The target is Archease, from Archaea.

Target sequence: MDQPFRPLRDGVTYREHTADLWVEARGKDIEEVVNRLVNGLYGVIASSMNVKGEGVRKEIQGEGPDLETALVELLSEVLYMFDAGPYVVVESIVSVERGEKWDRINLSGKWYEFEIPEEHMGMEIKAVTYHGTEIRKEGREMVAKVLLDL

Starting minibinder: MSEAEEFFLRVLEKNPRIAKFLSALLSESESVKINVTDKDDYVEVIFDREGEQNIKMKVYKDGEVEIEQIPN

Predicted structure:
Amino acid sequence: MDQPFRPLRDGVTYREHTADLWVEARGKDIEEVVNRLVNGLYGVIASSMNVKGEGVRKEIQGEGPDLETALVELLSEVLYMFDAGPYVVVESIVSVERGEKWDRINLSGKWYEFEIPEEHMGMEIKAVTYHGTEIRKEGREMVAKVLLDL
Amino acid sequence: MSEAEEFFLRVLEKNPRIAKFLSALLSESESVKINVTDKDDYVEVIFDREGEQNIKMKVYKDGEVEIEQIPN
């Protein structure tokens, strides 16, 4: 019935800086990087959690005048779903739409209620910030980083 | 205890949120071996986890910390 979900992924690096935390992800394309950042966000909060039930299919999105803004808006919605539902998405599919003046990042998958055993609890996240958010190409990789307010 | 190990432990003592995060990462592992190496700009800490990918932590001399999962 309940199953463990361990969110930490290869290609995700956490860098502590005073009261904030940088989360950086690398991958072959922007879709993989965003997926790794979503799991990186969960990995800050818990090393493992127990997801419950069958899950509910849902799509959320972040939008903005550029990809960096869309990314922060998307991750803020992920954090909101975590705090308010509470829900986590376990195996998500990311798609990116780029328009002339507006970008959108969509994230869809099955969303589950969850519990976090005390021994697996990490840190609390107050907010995903816009400060220093960056998406860039490095050789054949895409790299993105976001700063979390803890 | 080496100077590098003392530095690592002091940083954890001063950063209880990082210490809790690290504790959570290691919580499902039955056996963890800790290898501390002094590098030029940082102290490197490898948490060798039985049957799982290792955790690498870099503790920079200015107090900045990096954490990532690495292959065995």
């Amino acid at each position: 019935m309940d199953q463990p979900f361990r969110p930490l992924r290869d290609g995700v690096t956490y860098r502590e800086h005073t009261a904030d935390l940088w989360v950086e992800a690398r991958g072959k394309d922007i879709e993989e990087v965003v997926n790794r950042l979503v799991n990186g966000l969960y990995g800050v909060i818990a090393s493992s959690m127990n997801v419950k039930g069958e899950g509910v299919r849902k799509e959320i999105q972040g939008e903005g005048p550029d990809l960096e803004t869309a990314l922060v808006e998307l991750l803020s919605e992920v954090l909101y779903m975590f705090d308010a539902g509470p829900y986590v998405v376990v195996e998500s599919i990311v798609s990116v739409e780029r328009g002339e003046k507006w970008d959108r990042i969509n994230l869809s998958g099955k969303w589950y209620e969850f519990e976090i055993p005390e021994e697996h609890m990490g840190m609390e996240i107050k907010a995903v910030t816009y400060h220093g958010t960056e998406i860039r190409k490095e050789g054949r990789e895409m790299v993105a980083k976001v700063l979390l307010d803890l | 205890m080496s100077e590098a190990e003392e530095f690592f432990l002091r940083v954890l003592e001063k950063n209880p949120r990082i210490a809790k995060f690290l504790s959570a990462l290691l919580s499902e592992s039955e056996s963890v071996k800790i290898n501390v190496t002094d590098k030029d700009d940082y102290v490197e800490v490898i948490f060798d986890r039985e049957g799982e990918q290792n955790i690498k932590m870099k503790v920079y001399k200015d107090g900045e910390v990096e954490i990532e999962q690495i292959p065995n």

All structures and effects described here come from a computational model and, though plausible, have not been verified by measurement.

The first variant combines R17E, in the binder's second helix, with E52S, in a loop, and is predicted to weaken binding greatly. Originally, Arg17 packs against the target's Met123 and Leu150 and hydrogen-bonds to the Leu150 backbone, while Glu52 forms a salt bridge with the target's Arg6. The variant has no reliable bound structure, and either the charge reversal or the charge removal could be responsible.

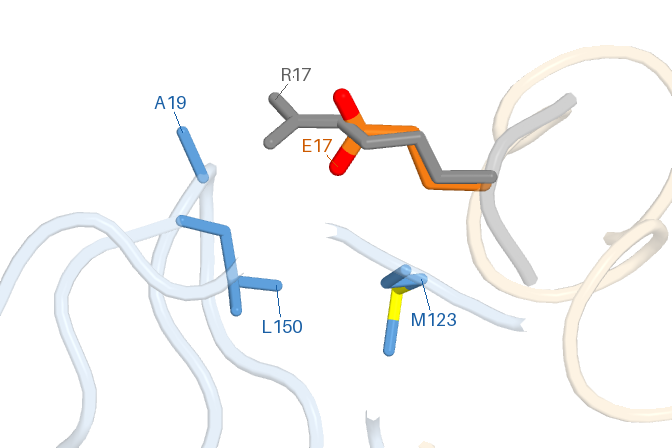
R17E near the target's Met123 and Leu150, with the old side chain in gray, the new one in orange and target residues in blue. Only one of the repeated predictions is pictured each time, with dashes for its possible hydrogen bonds; the description keeps to bonds found in a majority of the models.

A24S, in the second helix, leaves predicted binding about the same. Ala24 rests against the target's His120 and makes a backbone hydrogen bond to Ser47. Serine keeps that bond and adds bonds to the backbones of both residues, perhaps only repaying the cost of taking its hydroxyl out of water. Alanine stays.

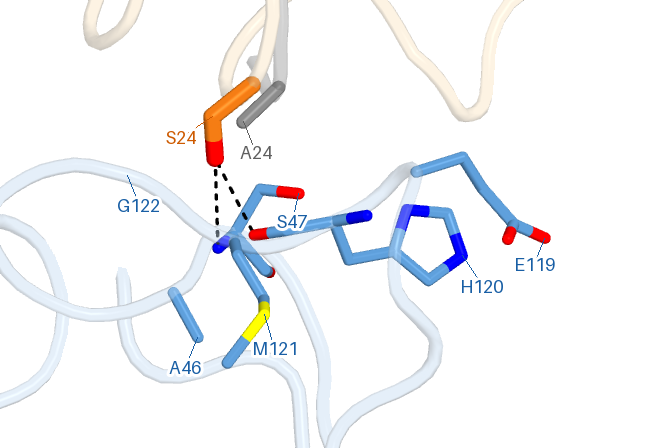
A24S beside the target's Ser47 and His120.

E64S, in the binder's fourth strand, is predicted to strengthen binding. Glu64 only grazes the target's Glu16 and His17, whereas serine settles against His17. Removing a negative charge near Glu16 may also ease repulsion. This becomes the best design so far.

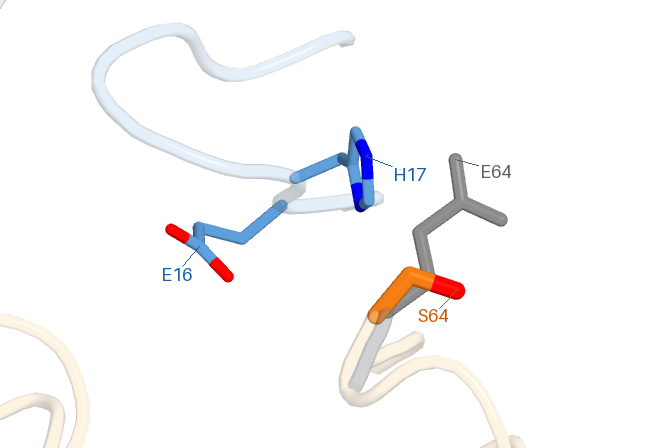
E64S with the target's Glu16 and His17.

Pairing E28Q with V65E sharply weakens predicted binding, and the model cannot place the binder with confidence. Glu28, in the loop after the second helix, forms a salt bridge with the target's Arg6 and hydrogen bonds to Ser48 and His120; glutamine lacks the charge for that bridge. Val65, in the fourth strand, pairs backbone to backbone with the target's Glu16, which a new glutamate might repel. Both substitutions are discarded.

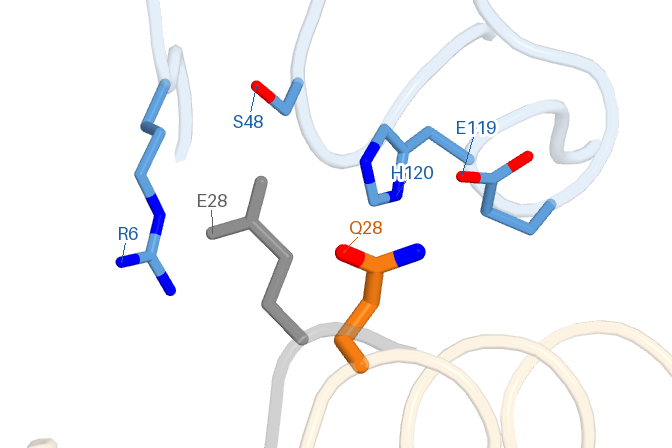
E28Q, overlaid on the earlier design's pose, near the target's Arg6, Ser48 and His120.

With A24F and Q69P, binding is predicted to weaken greatly, and no dependable pose emerges. Phenylalanine may be too bulky for alanine's place by the target's Ser47 and His120. Proline, in the fourth strand, removes a glutamine that lies against the target's Leu8 and hydrogen-bonds to Asp10, and it could also distort the strand. Neither is kept.

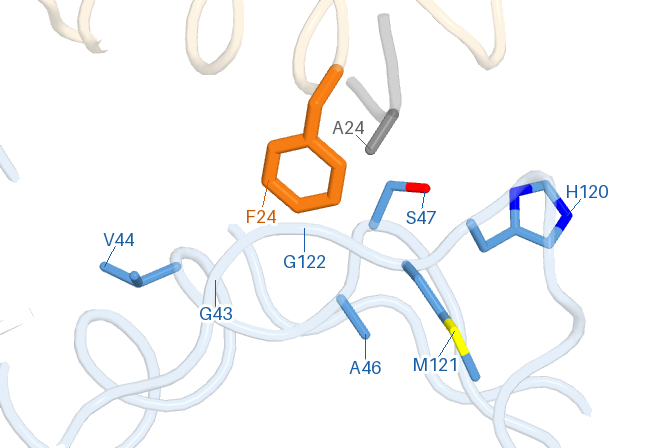
A24F among the target's Val44, Ser47 and His120.

S29A together with V65T is predicted to strengthen binding substantially. Loop position 29 makes no lasting target contact with either side chain, and Thr65 keeps valine's backbone bond to the target's Glu16. Threonine is branched like valine and suits a strand, but is more polar. Elsewhere, the binder's Lys20 gains contact with the target's Gly122, Glu28 shifts from Ser48 toward Ser47, and Arg17 loses its bond to Leu150. These rearrangements do not clearly explain the gain. Both substitutions join the best design so far.

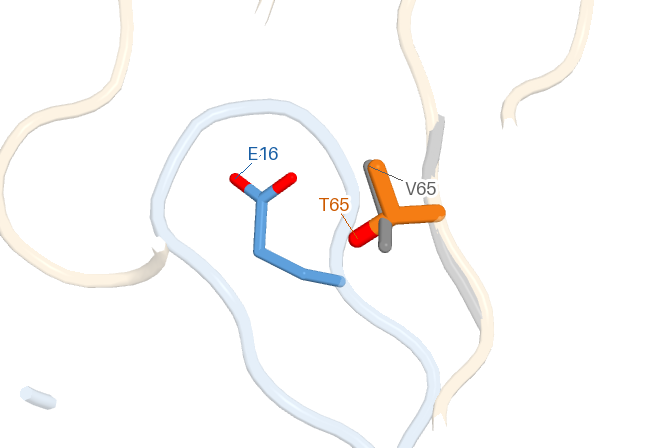
V65T next to the target's Glu16.

Next come L25Q and E28V, which are predicted to strengthen binding. In the second helix, Leu25 hardly reaches the target's Leu8 and Ser47, but glutamine packs against Ser47 and hydrogen-bonds to the Gly43 backbone. Val28 gives up glutamate's salt bridge and hydrogen bonds while still leaning on the target's Arg6 and Ser47. A charge at position 28 thus appears dispensable, though the credit cannot be divided. Both are carried forward.

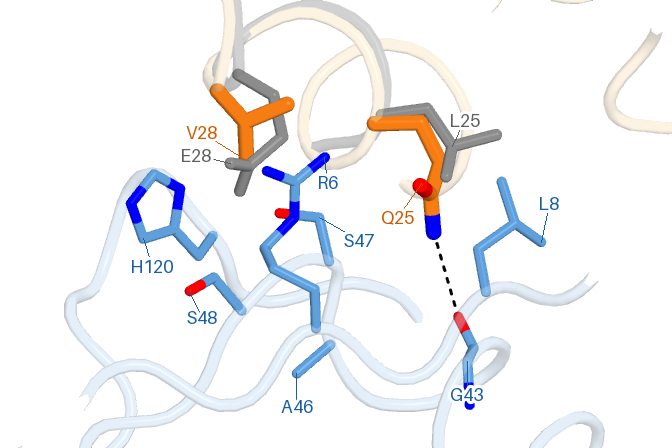
L25Q and E28V around the target's Arg6, Gly43 and Ser47.

A large loss of predicted binding follows R49Y and E52R. Position 49, in the second strand, has no consistent target contact before or after. Arg52 loses glutamate's salt bridge and brings a like charge toward the target's Arg6, which may repel it. The binder's Glu68 and Gln69 also lose hydrogen bonds to the target's Thr13 and Asp10. The pair is dropped.

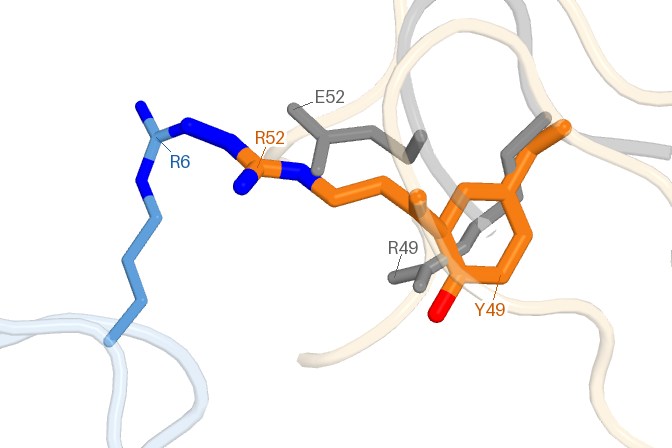
R49Y and E52R with the target's Arg6.

E52S alone makes little difference to predicted binding, so Glu52 stays. Serine replaces the salt bridge to the target's Arg6 with a hydrogen bond, which seems sufficient. This points to R17E as the likelier problem in the first variant, although the surrounding design has since changed.

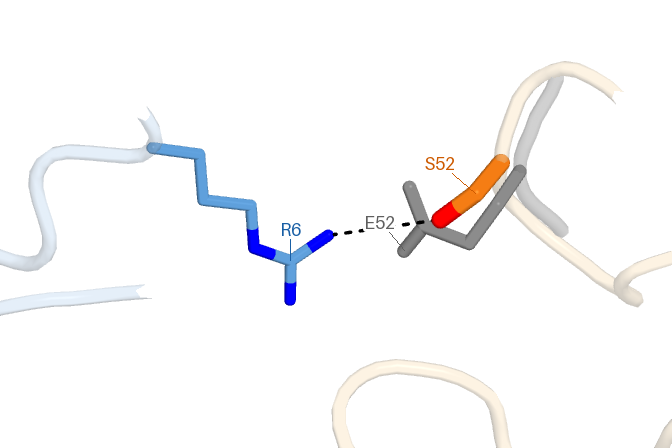
E52S beside the target's Arg6.

Combining R17D with E66T is predicted to weaken binding severely. The shorter, acidic Asp17 still touches the target's Met123 but no longer reaches Leu150. In the fourth strand, Thr66 packs against the target's Arg15 without glutamate's salt bridge. Either loss could matter, and both original residues remain.

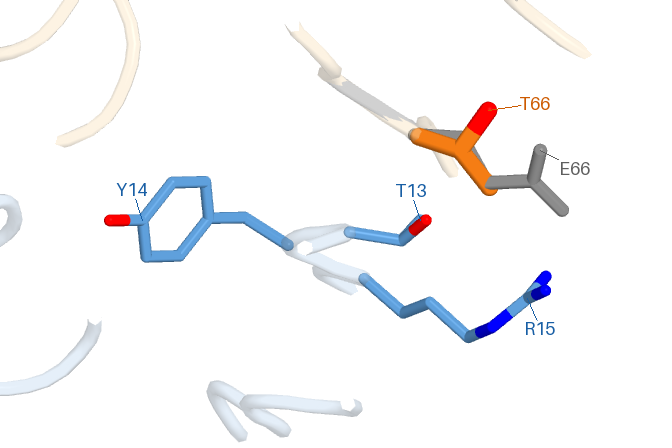
E66T across from the target's Thr13, Tyr14 and Arg15.

I18Y with E52W greatly weakens predicted binding. In the second helix, Tyr18 keeps isoleucine's contact with the target's Glu16 and adds Met123, while Trp52 lies against Arg6 without a salt bridge. The binder's Lys20 gains a salt bridge to the target's Glu118 but leaves Gly122, and Gln25 and Val28 lose packing on Ser47 and Arg6, respectively. The larger rings may nudge the binder out of place. Neither is retained.

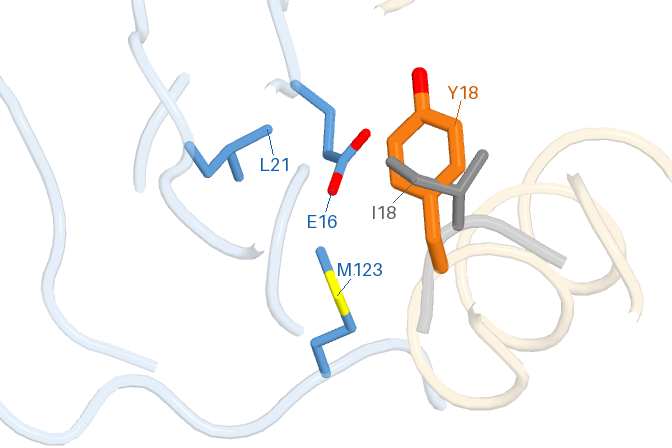
I18Y near the target's Glu16 and Met123.

For S27A and Q53P, predicted binding is essentially unchanged. In the second helix, Ala27 still packs on the target's Glu119 but loses serine's hydrogen bonds to that residue's backbone and to His120. In a loop, Pro53 loses glutamine's bond to the target's Asp10. These bonds may contribute little, or be offset by the binder's Lys20 regaining contact with the target's Met121. The best design so far stands.

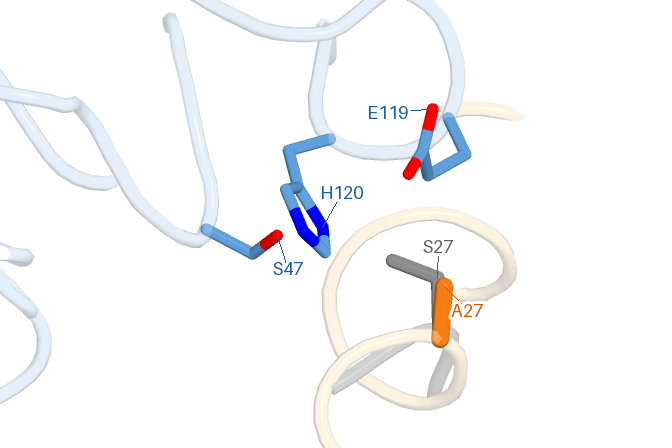
S27A alongside the target's Glu119 and His120.

V28P is predicted to weaken binding. Proline keeps valine's contacts with the target's Arg6 and Ser47 and adds His120, so lost contacts are not the explanation. Its rigid backbone may fit poorly just after the helix. Valine stays.

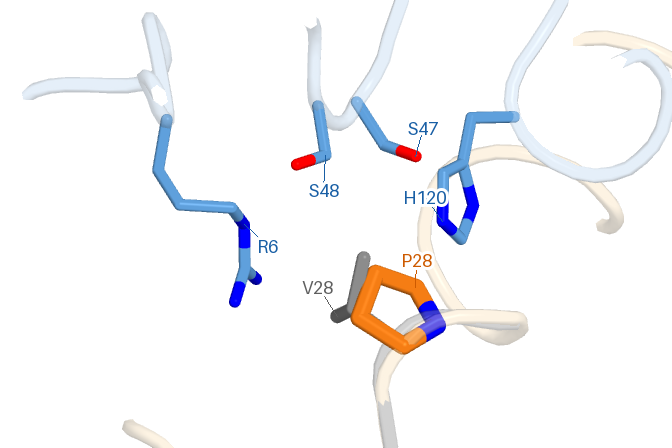
V28P with the target's Arg6, Ser47 and His120.

Predicted binding falls steeply with I18P and F21Q, both in the second helix, leaving no trustworthy pose. Proline replaces the isoleucine resting on the target's Glu16 and may disrupt the helix. Phe21 packs among the target's Tyr14, Val44 and Met123, a largely hydrophobic patch that polar glutamine probably fills poorly. Both substitutions are set aside.

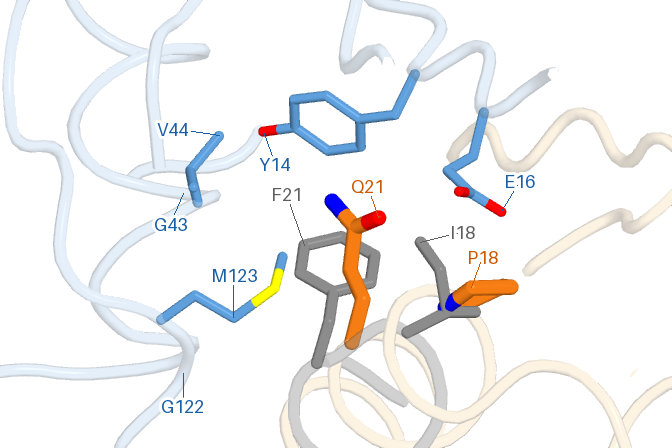
I18P and F21Q facing the target's Tyr14, Glu16, Val44 and Met123.

K20H, in the same helix, is predicted to weaken binding greatly. Lysine hydrogen-bonds to the backbone of the target's Met121 and packs on Gly122; histidine does both and adds a bond to the Gly122 backbone. The contacts do not explain the loss, but lysine's flexibility or its positive charge near the target's Glu118 may matter. Lys20 is retained.

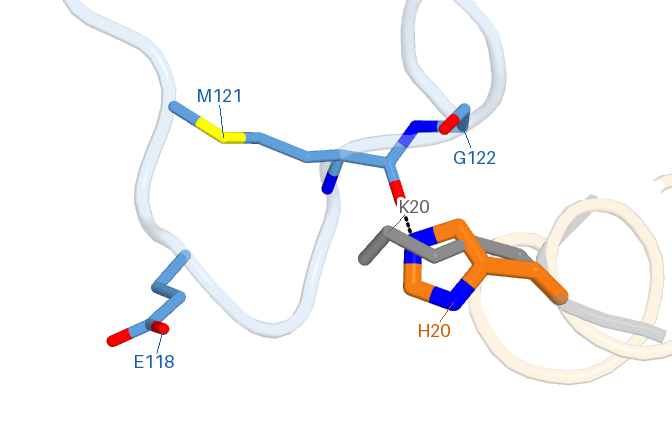
K20H by the target's Glu118, Met121 and Gly122.

R17S and A24H together are predicted to weaken binding considerably. Ser17 scarcely reaches the target's Met123 and Leu150, where arginine packed. His24 makes many more contacts than alanine, bonding to the backbones of the target's Gly43, Ser47 and His120 and pressing on their neighbors. That could reflect crowding, as the binder's Ser27 loses packing on the target's Glu119 and Glu68 loses its bond to Thr13. The two effects cannot be separated, and neither substitution is kept.

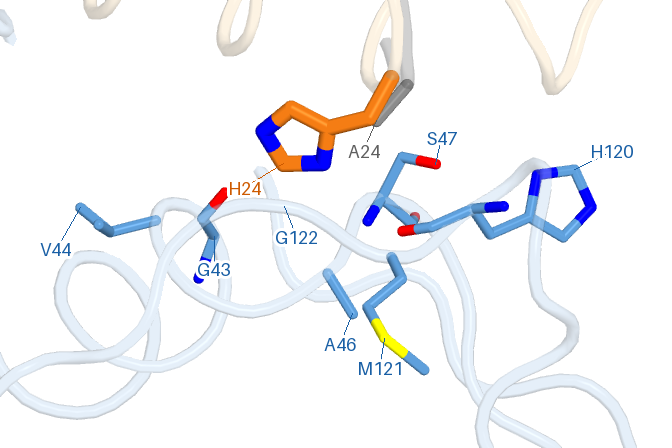
A24H amid the target's Gly43, Ser47, His120 and Met121.

The best design overall carries L25Q, E28V, S29A, E64S and V65T. It has a confidently modelled interface and is predicted to bind much more strongly than the starting minibinder.

Final sequence: MSEAEEFFLRVLEKNPRIAKFLSAQLSVAESVKINVTDKDDYVEVIFDREGEQNIKMKVYKDGSTEIEQIPN

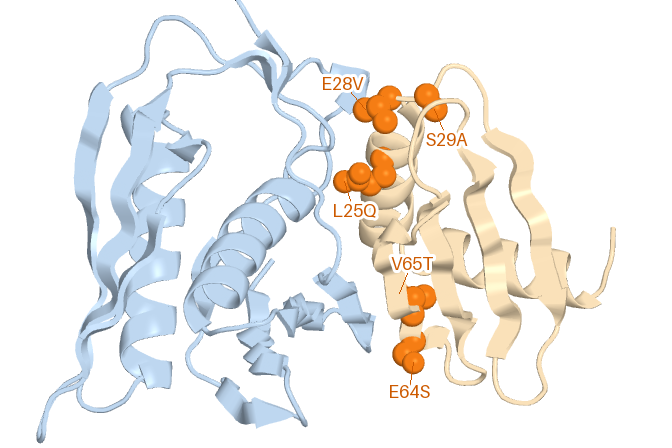
The final complex, with the target in pale blue, the binder in pale orange and the side chains that differ from the start as orange spheres.

Against this target, the predictions favor a binder that presents both a strand and a helix. In the strand, Thr65 and Ile67 pair through their backbones with the target's Glu16 and Tyr14. The favored design has a small, uncharged residue at 64 beside the target's His17, an acidic one at 66 facing Arg15, and polar ones at 68 and 69 reaching Thr13 and Asp10.

In the helix, the predictions favor a long, basic arginine at 17 against the target's Met123 and Leu150, lysine at 20 by Met121 and Gly122, and hydrophobic phenylalanine at 21 among Tyr14, Val44 and Met123. Position 24 suits alanine or serine, and glutamine at 25, reaching the target's Gly43 backbone, does well alongside valine at 28. Position 52 accepts glutamate or serine opposite the target's Arg6.

The clearest things to avoid are histidine at 20 and proline at 28, each disfavored on its own. Acidic or short residues at 17, bulky ones at 18, 24 or 52, proline at 18 or 69, and new like charges facing the target are also suspect, though seen only in combination. Extra contacts alone do not ensure stronger predicted binding.